# Side-chain changes in a minibinder against a bacterial flavodoxin-like domain-containing protein

Target sequence: MKKLILSLLIGAFVMTGLSANPSTGSGTVVFVYFSATGTTERMAKNAATAMGADIFEIEPVHKYTSADLNWHDKKSLSSIECNDPKSRPAIANKIDISGYDTVILCYPIWWAYAPKIMYTFVESQKWEGKKIVTLCTSGGGGLGRSGTDLAKYAKGAKLLGGKDFTRGKADEIKKYIEGLLK

Starting binder: DLEDLMVDDPDSLPSVPDLRAHPDLDVEIVREHAALLAENVKVEPDPDQRRRARAFLAAMREFIAANE

Predicted starting complex, target first:
């Protein structure tokens, strides 16, 4: 009875260690992205494929329409969300990052910041011991403060860096991330 | 100059193509964007992206001046 229990405990450690051991260096990487129209999605998917990394989409409960994305209209949904610091648009799917050491957050720039749905995501997760990289696409404005601002809400995470990869090739993104993880 | 710096990212709010496509934009909205971008240029970590962001900011300021 006691030897059998000890044997199961040892077996569990070995299996857990082989499949879930984040201990020794760069560890496991996951991509998590939001994209309203596809540009950020292509950047994130191409990079994840090049790295052999898992990837998850942040899926809004309310899918943004063209009218919602009309930044010329102060009453469009995106304008309302961007002007409300407490806005947290709801996410329809569950994303579990607990098995990963490094999370690559990918998002388009909305009014100099990450879209508020990114804040919904980061506030929903446990970040202790995890690293973050923030990658963005933009219409020309670049990463700016968006990465550091978003990372403040991922309590316990270490922000390694971030970059605008709107024009980036997958291999360039891979090299950038690998450079941060060394 | 702007042609070399233009980026096709319809995911982003706003983009450089929007200024050129919409000369009737509300100048106050463009002024708000320019103010946010001006602050972001100061902290842009990538030098090449910072150069692009300055050019974008210059385009917004030209639009504002032309529509006062």
């Amino acid at each position: 009875m006691k030897k059998l229990i000890l044997s199961l405990l040892i077996g569990a450690f070995v299996m857990t260690g082989l499949s879930a051991n984040p201990s020794t260096g760069s560890g496991t990487v996951v991509f998590v992205y939001f994209s309203a129209t596809g540009t950020t999605e292509r950047m994130a998917k191409n990079a994840a494929t090049a790295m052999g990394a898992d990837i998850f989409e942040i899926e809004p409960v309310h899918k943004y329409t063209s009218a919602d994305l009309n930044w010329h209209d102060k009453k469009s949904l995106s304008s309302i969300e961007c002007n409300d610091p407490k806005s947290r648009p709801a996410i329809a799917n569950k994303i579990d990052i607990s098995g990963y050491d490094t999370v690559i957050l990918c998002y388009p720039i909305w009014w100099a910041y990450a879209p508020k749905i990114m804040y919904t995501f980061v506030e929903s997760q446990k970040w202790e011991g995890k690293k973050i990289v923030t990658l963005c696409t933009s219409g020309g404005g670049g990463l700016g403060r968006s990465g550091t601002d978003l990372a403040k809400y991922a309590k316990g995470a270490k922000l390694l860096g971030g970059k605008d990869f709107t024009r980036g090739k997958a291999d360039e993104i891979k090299k950038y991330i690998e450079g941060l993880l060394k | 100059d702007l042609e070399d710096l233009m980026v096709d990212d319809p995911d982003s709010l706003p983009s450089v193509p929007d200024l050129r496509a919409h000369p009737d934009l509300d100048v106050e909205i463009v002024r708000e964007h320019a103010a946010l971008l001006a602050e972001n240029v100061k902290v842009e970590p990538d030098p090449d992206q910072r150069r692009r962001a300055r050019a974008f900011l210059a385009a917004m300021r030209e639009f504002i001046a032309a529509n006062e």

All structures and outcomes here come from computational prediction of the binding interface, not from measurement.

## E44I

Does E44I improve on the starting binder's fit to the target?

Prediction: No, binding worsens greatly. The binder's loop residue Glu44 hydrogen-bonds to the backbone of target Leu143 and Gly144. Isoleucine's side chain cannot do this, which may explain why the variant has no reliable pose. Glu44 stays.

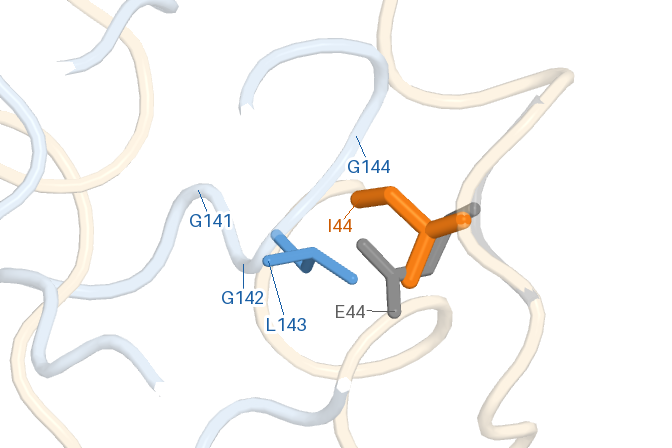
E44I laid onto the earlier pose near target Gly141 to Gly144, with the old side chain gray, the new one orange and target residues blue. Here and below, any dashes link polar atoms that lie close in one sampled model; a bond that most other predictions lack is treated as absent in the text.

## L36F+D46E

In what direction, if any, would L36F+D46E move binding?

Prediction: Sharply downward. In binder helix 2, Phe36 keeps leucine's packing against target Trp111 and Ala112 and adds Tyr113. In the following loop, Glu46 touches target Lys163 but lacks aspartate's salt bridge. Binder Asn40 also loses its hydrogen bond to the backbone of target Arg145. Either change could be responsible, and neither is kept.

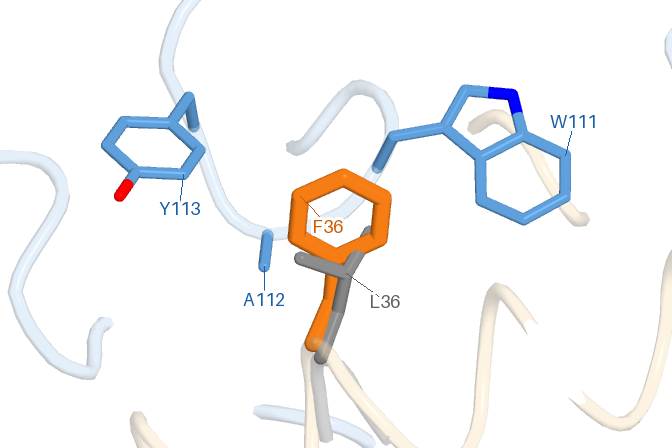
L36F with target Trp111, Ala112 and Tyr113.

## L36I

What's L36I alone likely to do to binding?

Prediction: Likely diminish it greatly. Ile36 loses target Trp111 and only grazes Ala112. Binder Glu32 loses its salt bridge to target Lys74, and binder Asn40 its hydrogen bonds to the target backbone. Since isoleucine matches leucine in size, shape seems to matter here. Leu36 stays.

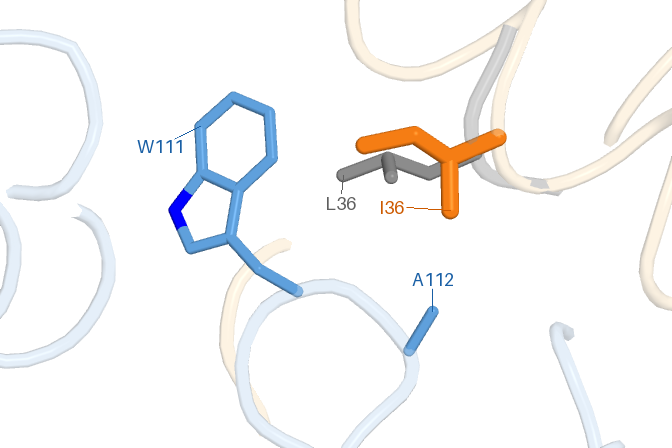
L36I with target Trp111 and Ala112.

## P14F

Would you expect P14F to loosen the binder's hold?

Prediction: No, it tightens it. Both residues at this binder loop position pack against target Trp71, but an aromatic ring may cover the indole better. Binder Leu13 also trades a backbone hydrogen bond with target Trp111 for packing against it. This variant becomes the best design so far, the base for further changes and comparisons.

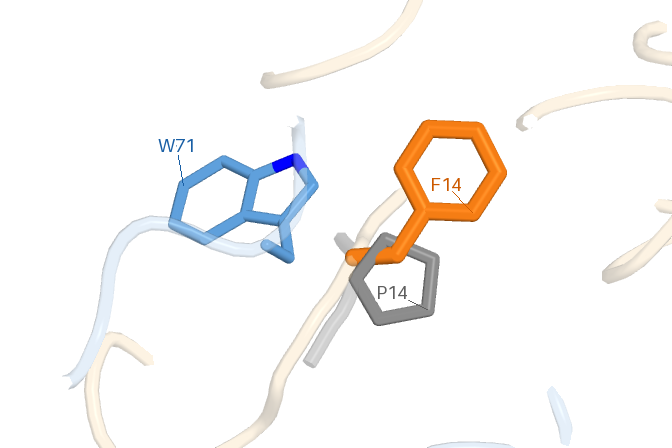
P14F with target Trp71.

## E3D

Does E3D improve complementarity at the interface?

Prediction: No, binding is about the same. Neither acid at this loop position near the binder's N-terminus makes lasting target contact. Binder Asp4 gains a salt bridge to target Arg167, while binder Glu32 slips off target Trp111. The change is not kept.

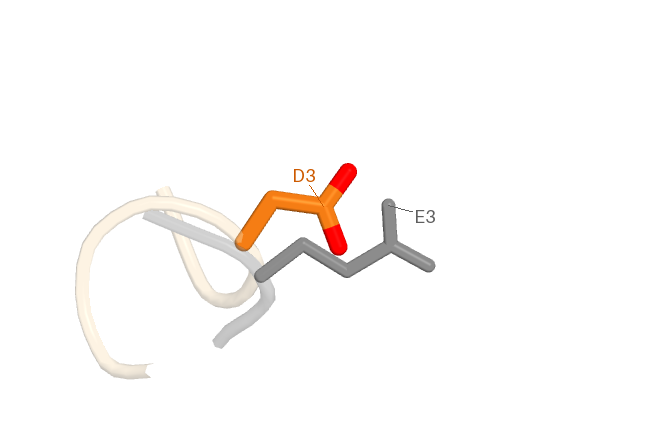
E3D, with no target residue close enough to draw.

## V16L

Which way, if any, would V16L move binding?

Prediction: Neither way; it roughly stays put. Val16, in binder helix 1, forms a backbone-to-backbone hydrogen bond with target Gly139, which Leu16 merely brushes. The larger side chain finds no substantial new packing, and Val16 stays.

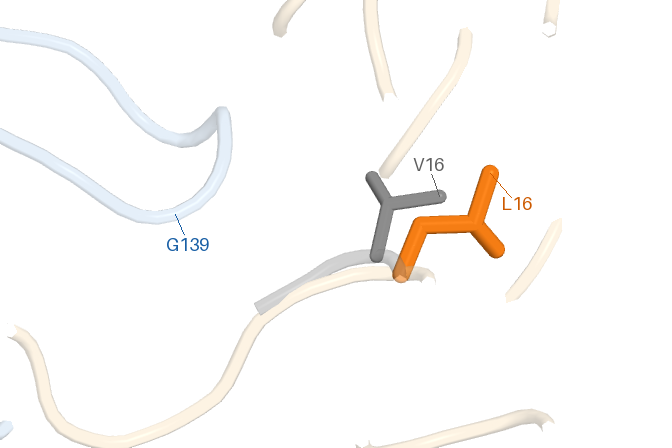
V16L with target Gly139.

## N40Y+V43D

What's N40Y+V43D likely to do to binding?

Prediction: Likely diminish it greatly. Asn40, in binder helix 2, hydrogen-bonds to the backbone of target Ala112 and Arg145 and to the Arg145 side chain. Tyr40 only packs against target Gly144 and Arg145. Asp43 replaces valine's packing on those same residues with a salt bridge to Arg145, while binder Glu32 loses target Lys74. The new bridge apparently cannot offset the losses, though the two changes cannot be judged separately. Both are dropped.

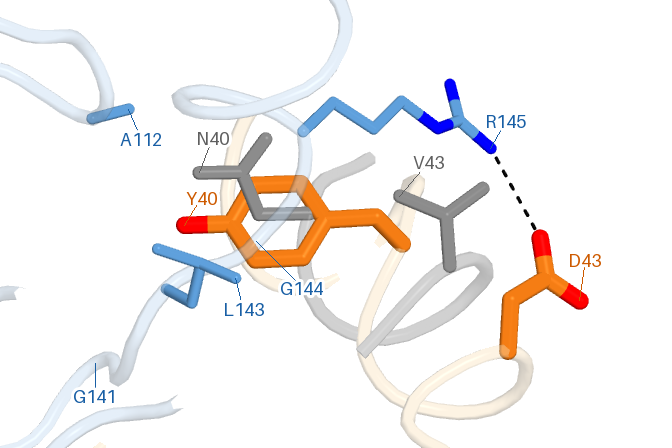
N40Y+V43D with target Ala112, Gly141, Leu143, Gly144 and Arg145.

## D48E

Would you expect D48E to loosen the binder's hold?

Prediction: No, it tightens it. Neither residue at this position in binder helix 3 steadily touches the target, so direct contacts do not explain the gain. Binder Glu44 and Arg52 newly pack against target Gly142 and Arg167, respectively, and glutamate's greater helix propensity may contribute. The best design so far now carries P14F+D48E.

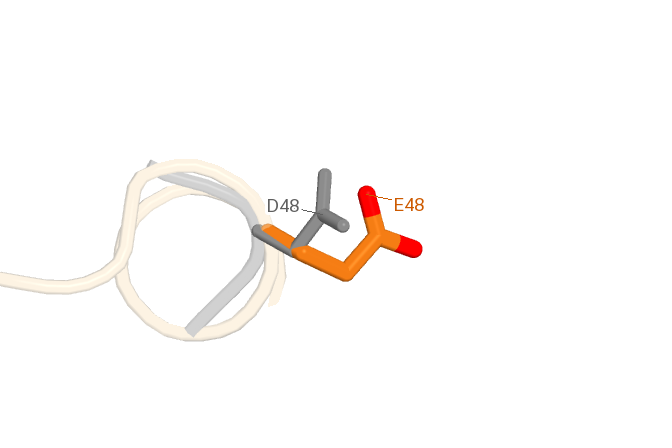
D48E, with no target residue close enough to draw.

## D11Q+E32M

Does D11Q+E32M improve complementarity at the interface?

Prediction: No, binding worsens. The binder's loop residue Asp11 hydrogen-bonds to the side chains of target Ser35, Thr37 and Thr40 and to the backbone from Ala36 to Thr40, an arrangement well suited to a small anion. Gln11 makes no lasting contact. In binder helix 2, Met32 keeps glutamate's packing against target Trp111 but loses the Lys74 salt bridge. Both losses may contribute, and neither change is kept.

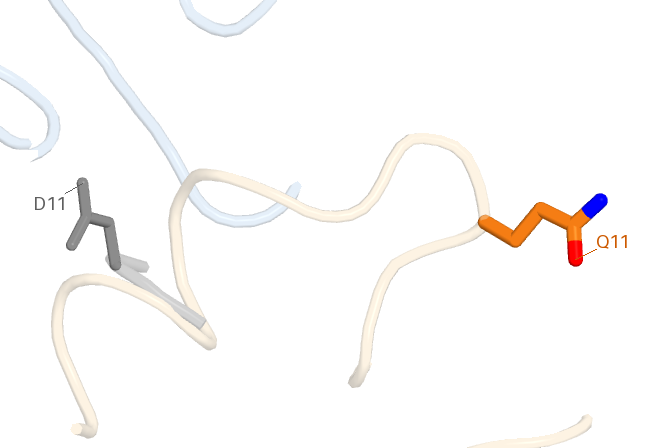
D11Q, with the old binder laid onto the new pose and no target residue close enough to draw.

## M60V

In what direction, if any, would M60V move binding?

Prediction: No clear direction. Neither methionine nor valine at this position in binder helix 3 steadily engages the target, and the contacts gained and lost elsewhere seem to balance. Met60 stays.

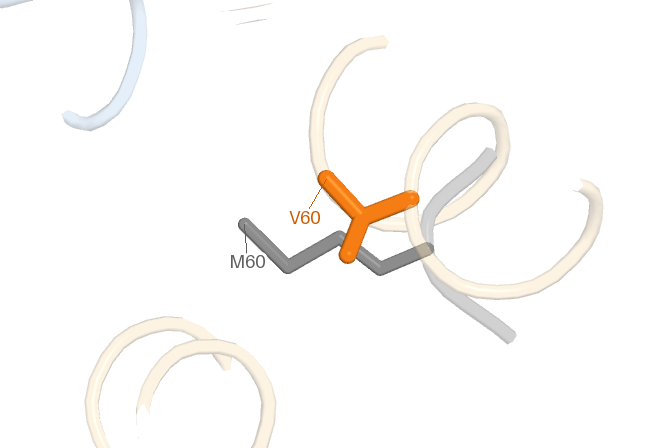
M60V, with no target residue close enough to draw.

## N40D

What's N40D likely to do to binding?

Prediction: Likely diminish it. Asp40 gains a salt bridge to target Arg145 and still hydrogen-bonds to its backbone, but loses the bond to target Ala112. Binder Val43 also stops packing against Arg145. Tyr40 lacked the Ala112 bond too, suggesting that this site favors asparagine's compact amide, which both donates and accepts hydrogen bonds. Asn40 stays.

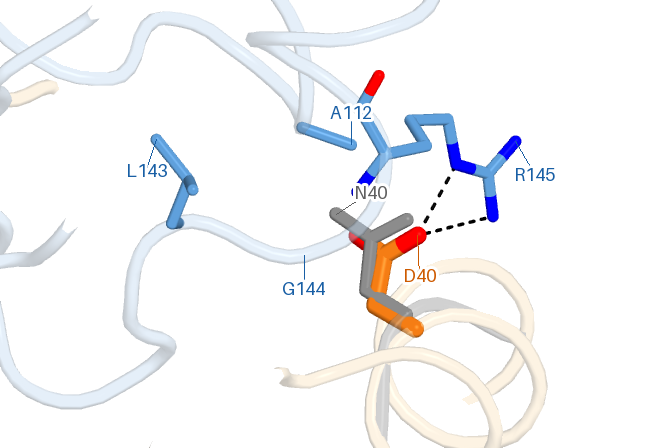
N40D with target Ala112, Leu143, Gly144 and Arg145.

## D18R

Would you expect D18R to loosen the binder's hold?

Prediction: No, the hold is essentially unchanged. Asp18, in binder helix 1, rests against target Trp71, whereas Arg18 hardly reaches it. Contacts shift along the preceding binder loop, but the charge reversal seems tolerated. The change is not kept.

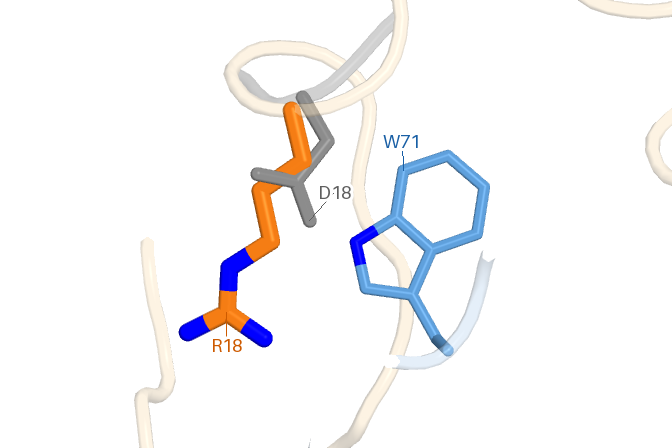
D18R with target Trp71.

## E32N

Does E32N improve complementarity at the interface?

Prediction: No, binding worsens. Shorter and neutral, Asn32 loses the salt bridge to target Lys74 and only skims target Trp111. Met32 also lacked the bridge, so glutamate's charge and reach both plausibly matter. Glu32 stays.

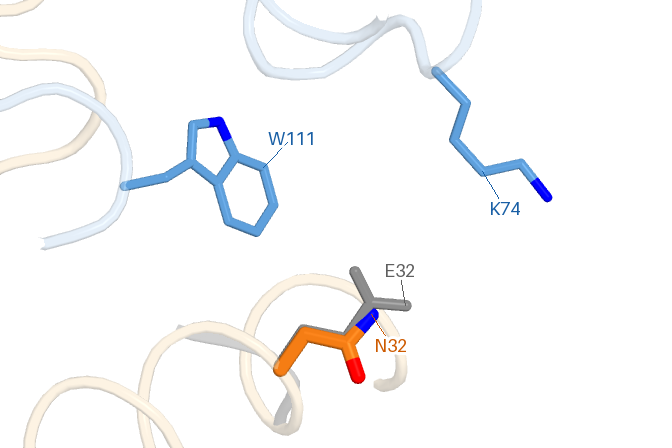
E32N with target Lys74 and Trp111.

## E44W

Which way, if any, would E44W move binding?

Prediction: Sharply downward. Binder Glu44 packs against target Gly142 and hydrogen-bonds to the Leu143 and Gly144 backbone. With tryptophan, as with isoleucine, no dependable pose emerges. This target loop probably needs a hydrogen-bond acceptor, which neither side chain offers. Glu44 stays.

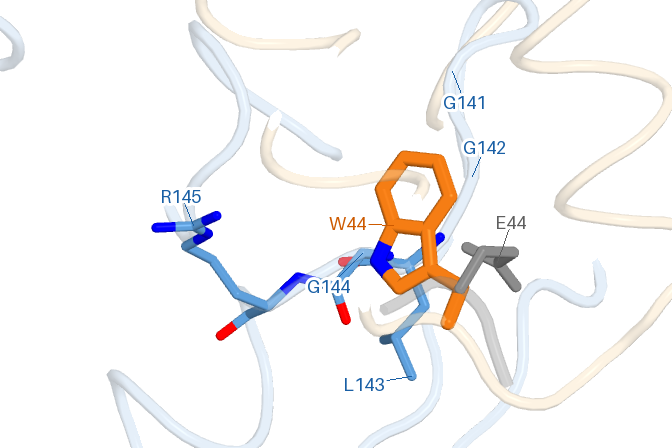
E44W laid onto the earlier pose near target Gly141 to Gly144 and Arg145.

## Q49H

What's Q49H likely to do to binding?

Prediction: Likely diminish it. Gln49, in binder helix 3, hydrogen-bonds to the backbone of target Gly140 and packs against Gly142 and Asp164. His49 keeps only Asp164, perhaps because its rigid ring cannot follow the flexible amide toward the glycines. Binder Asp46 forms a salt bridge to target Lys163, apparently without making up the loss. Gln49 stays.

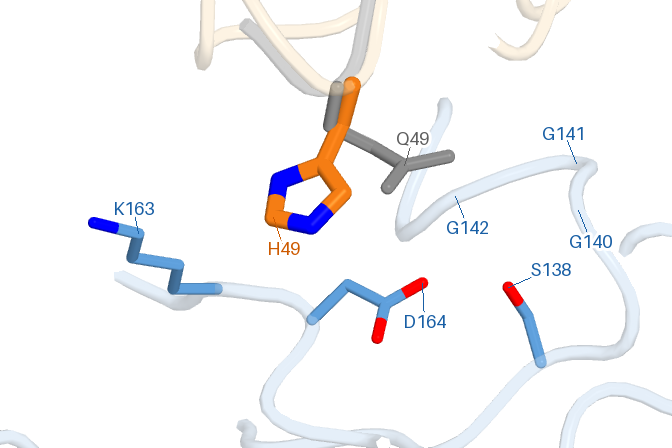
Q49H with target Ser138, Gly140 to Gly142, Lys163 and Asp164.

## L25D

Would you expect L25D to loosen the binder's hold?

Prediction: Yes, it loosens. The binder's loop residue Leu25 packs against target Trp71 and His72. Asp25 keeps His72 and hydrogen-bonds to it, as binder His22 now does, but loses Trp71. Nonpolar cover for the tryptophan seems worth more than these polar gains. Leu25 stays.

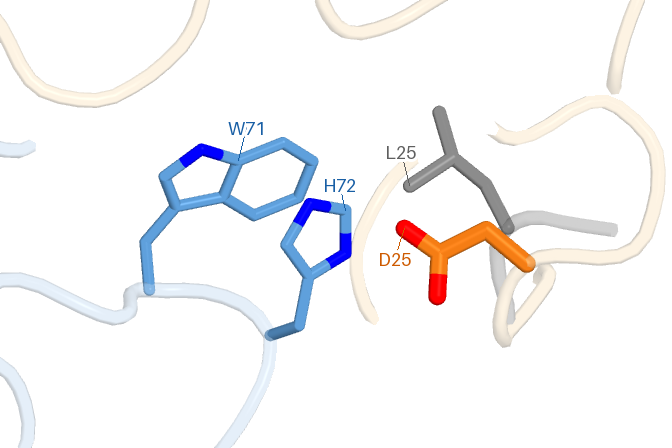
L25D with target Trp71 and His72.

## H22N+F56T

Does H22N+F56T improve complementarity at the interface?

Prediction: Yes, binding improves. In a binder loop, Asn22 packs against target His72 as histidine did. In helix 3, Thr56 keeps phenylalanine's contact with target Gly140 and adds a hydrogen bond to its backbone, as suits a small hydroxyl side chain. Binder Leu13 and Asp18 gain hydrogen bonds to target Trp71 and His72, respectively, although Leu13 loses target Ile109 and Trp111. Neither change is tested alone, so the credit belongs to the pair, and both are kept.

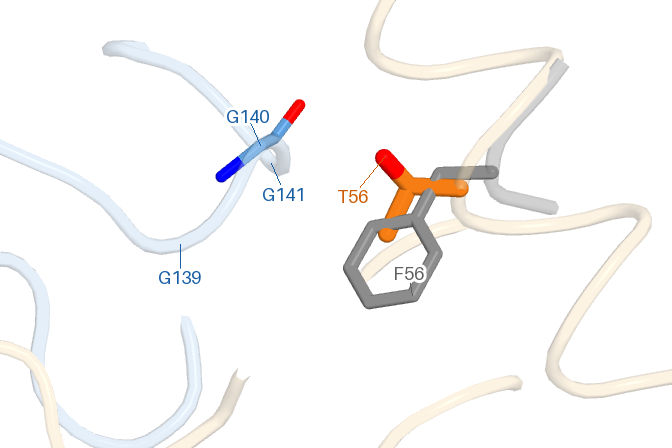
F56T with target Gly139, Gly140 and Gly141.

## The final design

The best design overall carries P14F+H22N+D48E+F56T. It has a confidently modelled interface and is predicted to bind far better than the starting binder.

Final sequence: DLEDLMVDDPDSLFSVPDLRANPDLDVEIVREHAALLAENVKVEPDPEQRRRARATLAAMREFIAANE

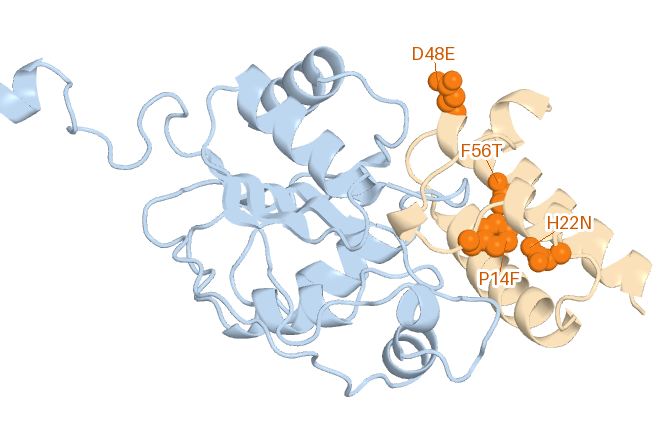
The final complex, with the target pale blue, the binder pale orange and side chains that differ from the start as orange spheres.

## What this target wants from a binder

The predictions favor polar side chains that precisely meet the target's backbone. Binder Glu44 and Gln49 serve the glycine-rich loop from target Gly140 to Gly144, and binder Asn40 links target Ala112 and Arg145. Binder Asp11 nests against target Ser35 to Thr40, and binder Thr56 reaches target Gly140, though each of these positions is changed only as part of a pair.

Around the target's tryptophans, the predictions favor well-shaped nonpolar groups: binder Phe14 and Leu25 on Trp71, and binder Leu36 on Trp111. Binder position 32 suits a long acid that reaches target Lys74. Binder positions 3, 16, 18 and 60 tolerate the changes tried, while Glu48 helps without steady contact.

The predictions argue against hydrophobic residues at binder position 44, isoleucine at 36, histidine at 49 and aspartate at 25. They also disfavor giving up Asn40's hydrogen bond to target Ala112, even for a salt bridge to Arg145.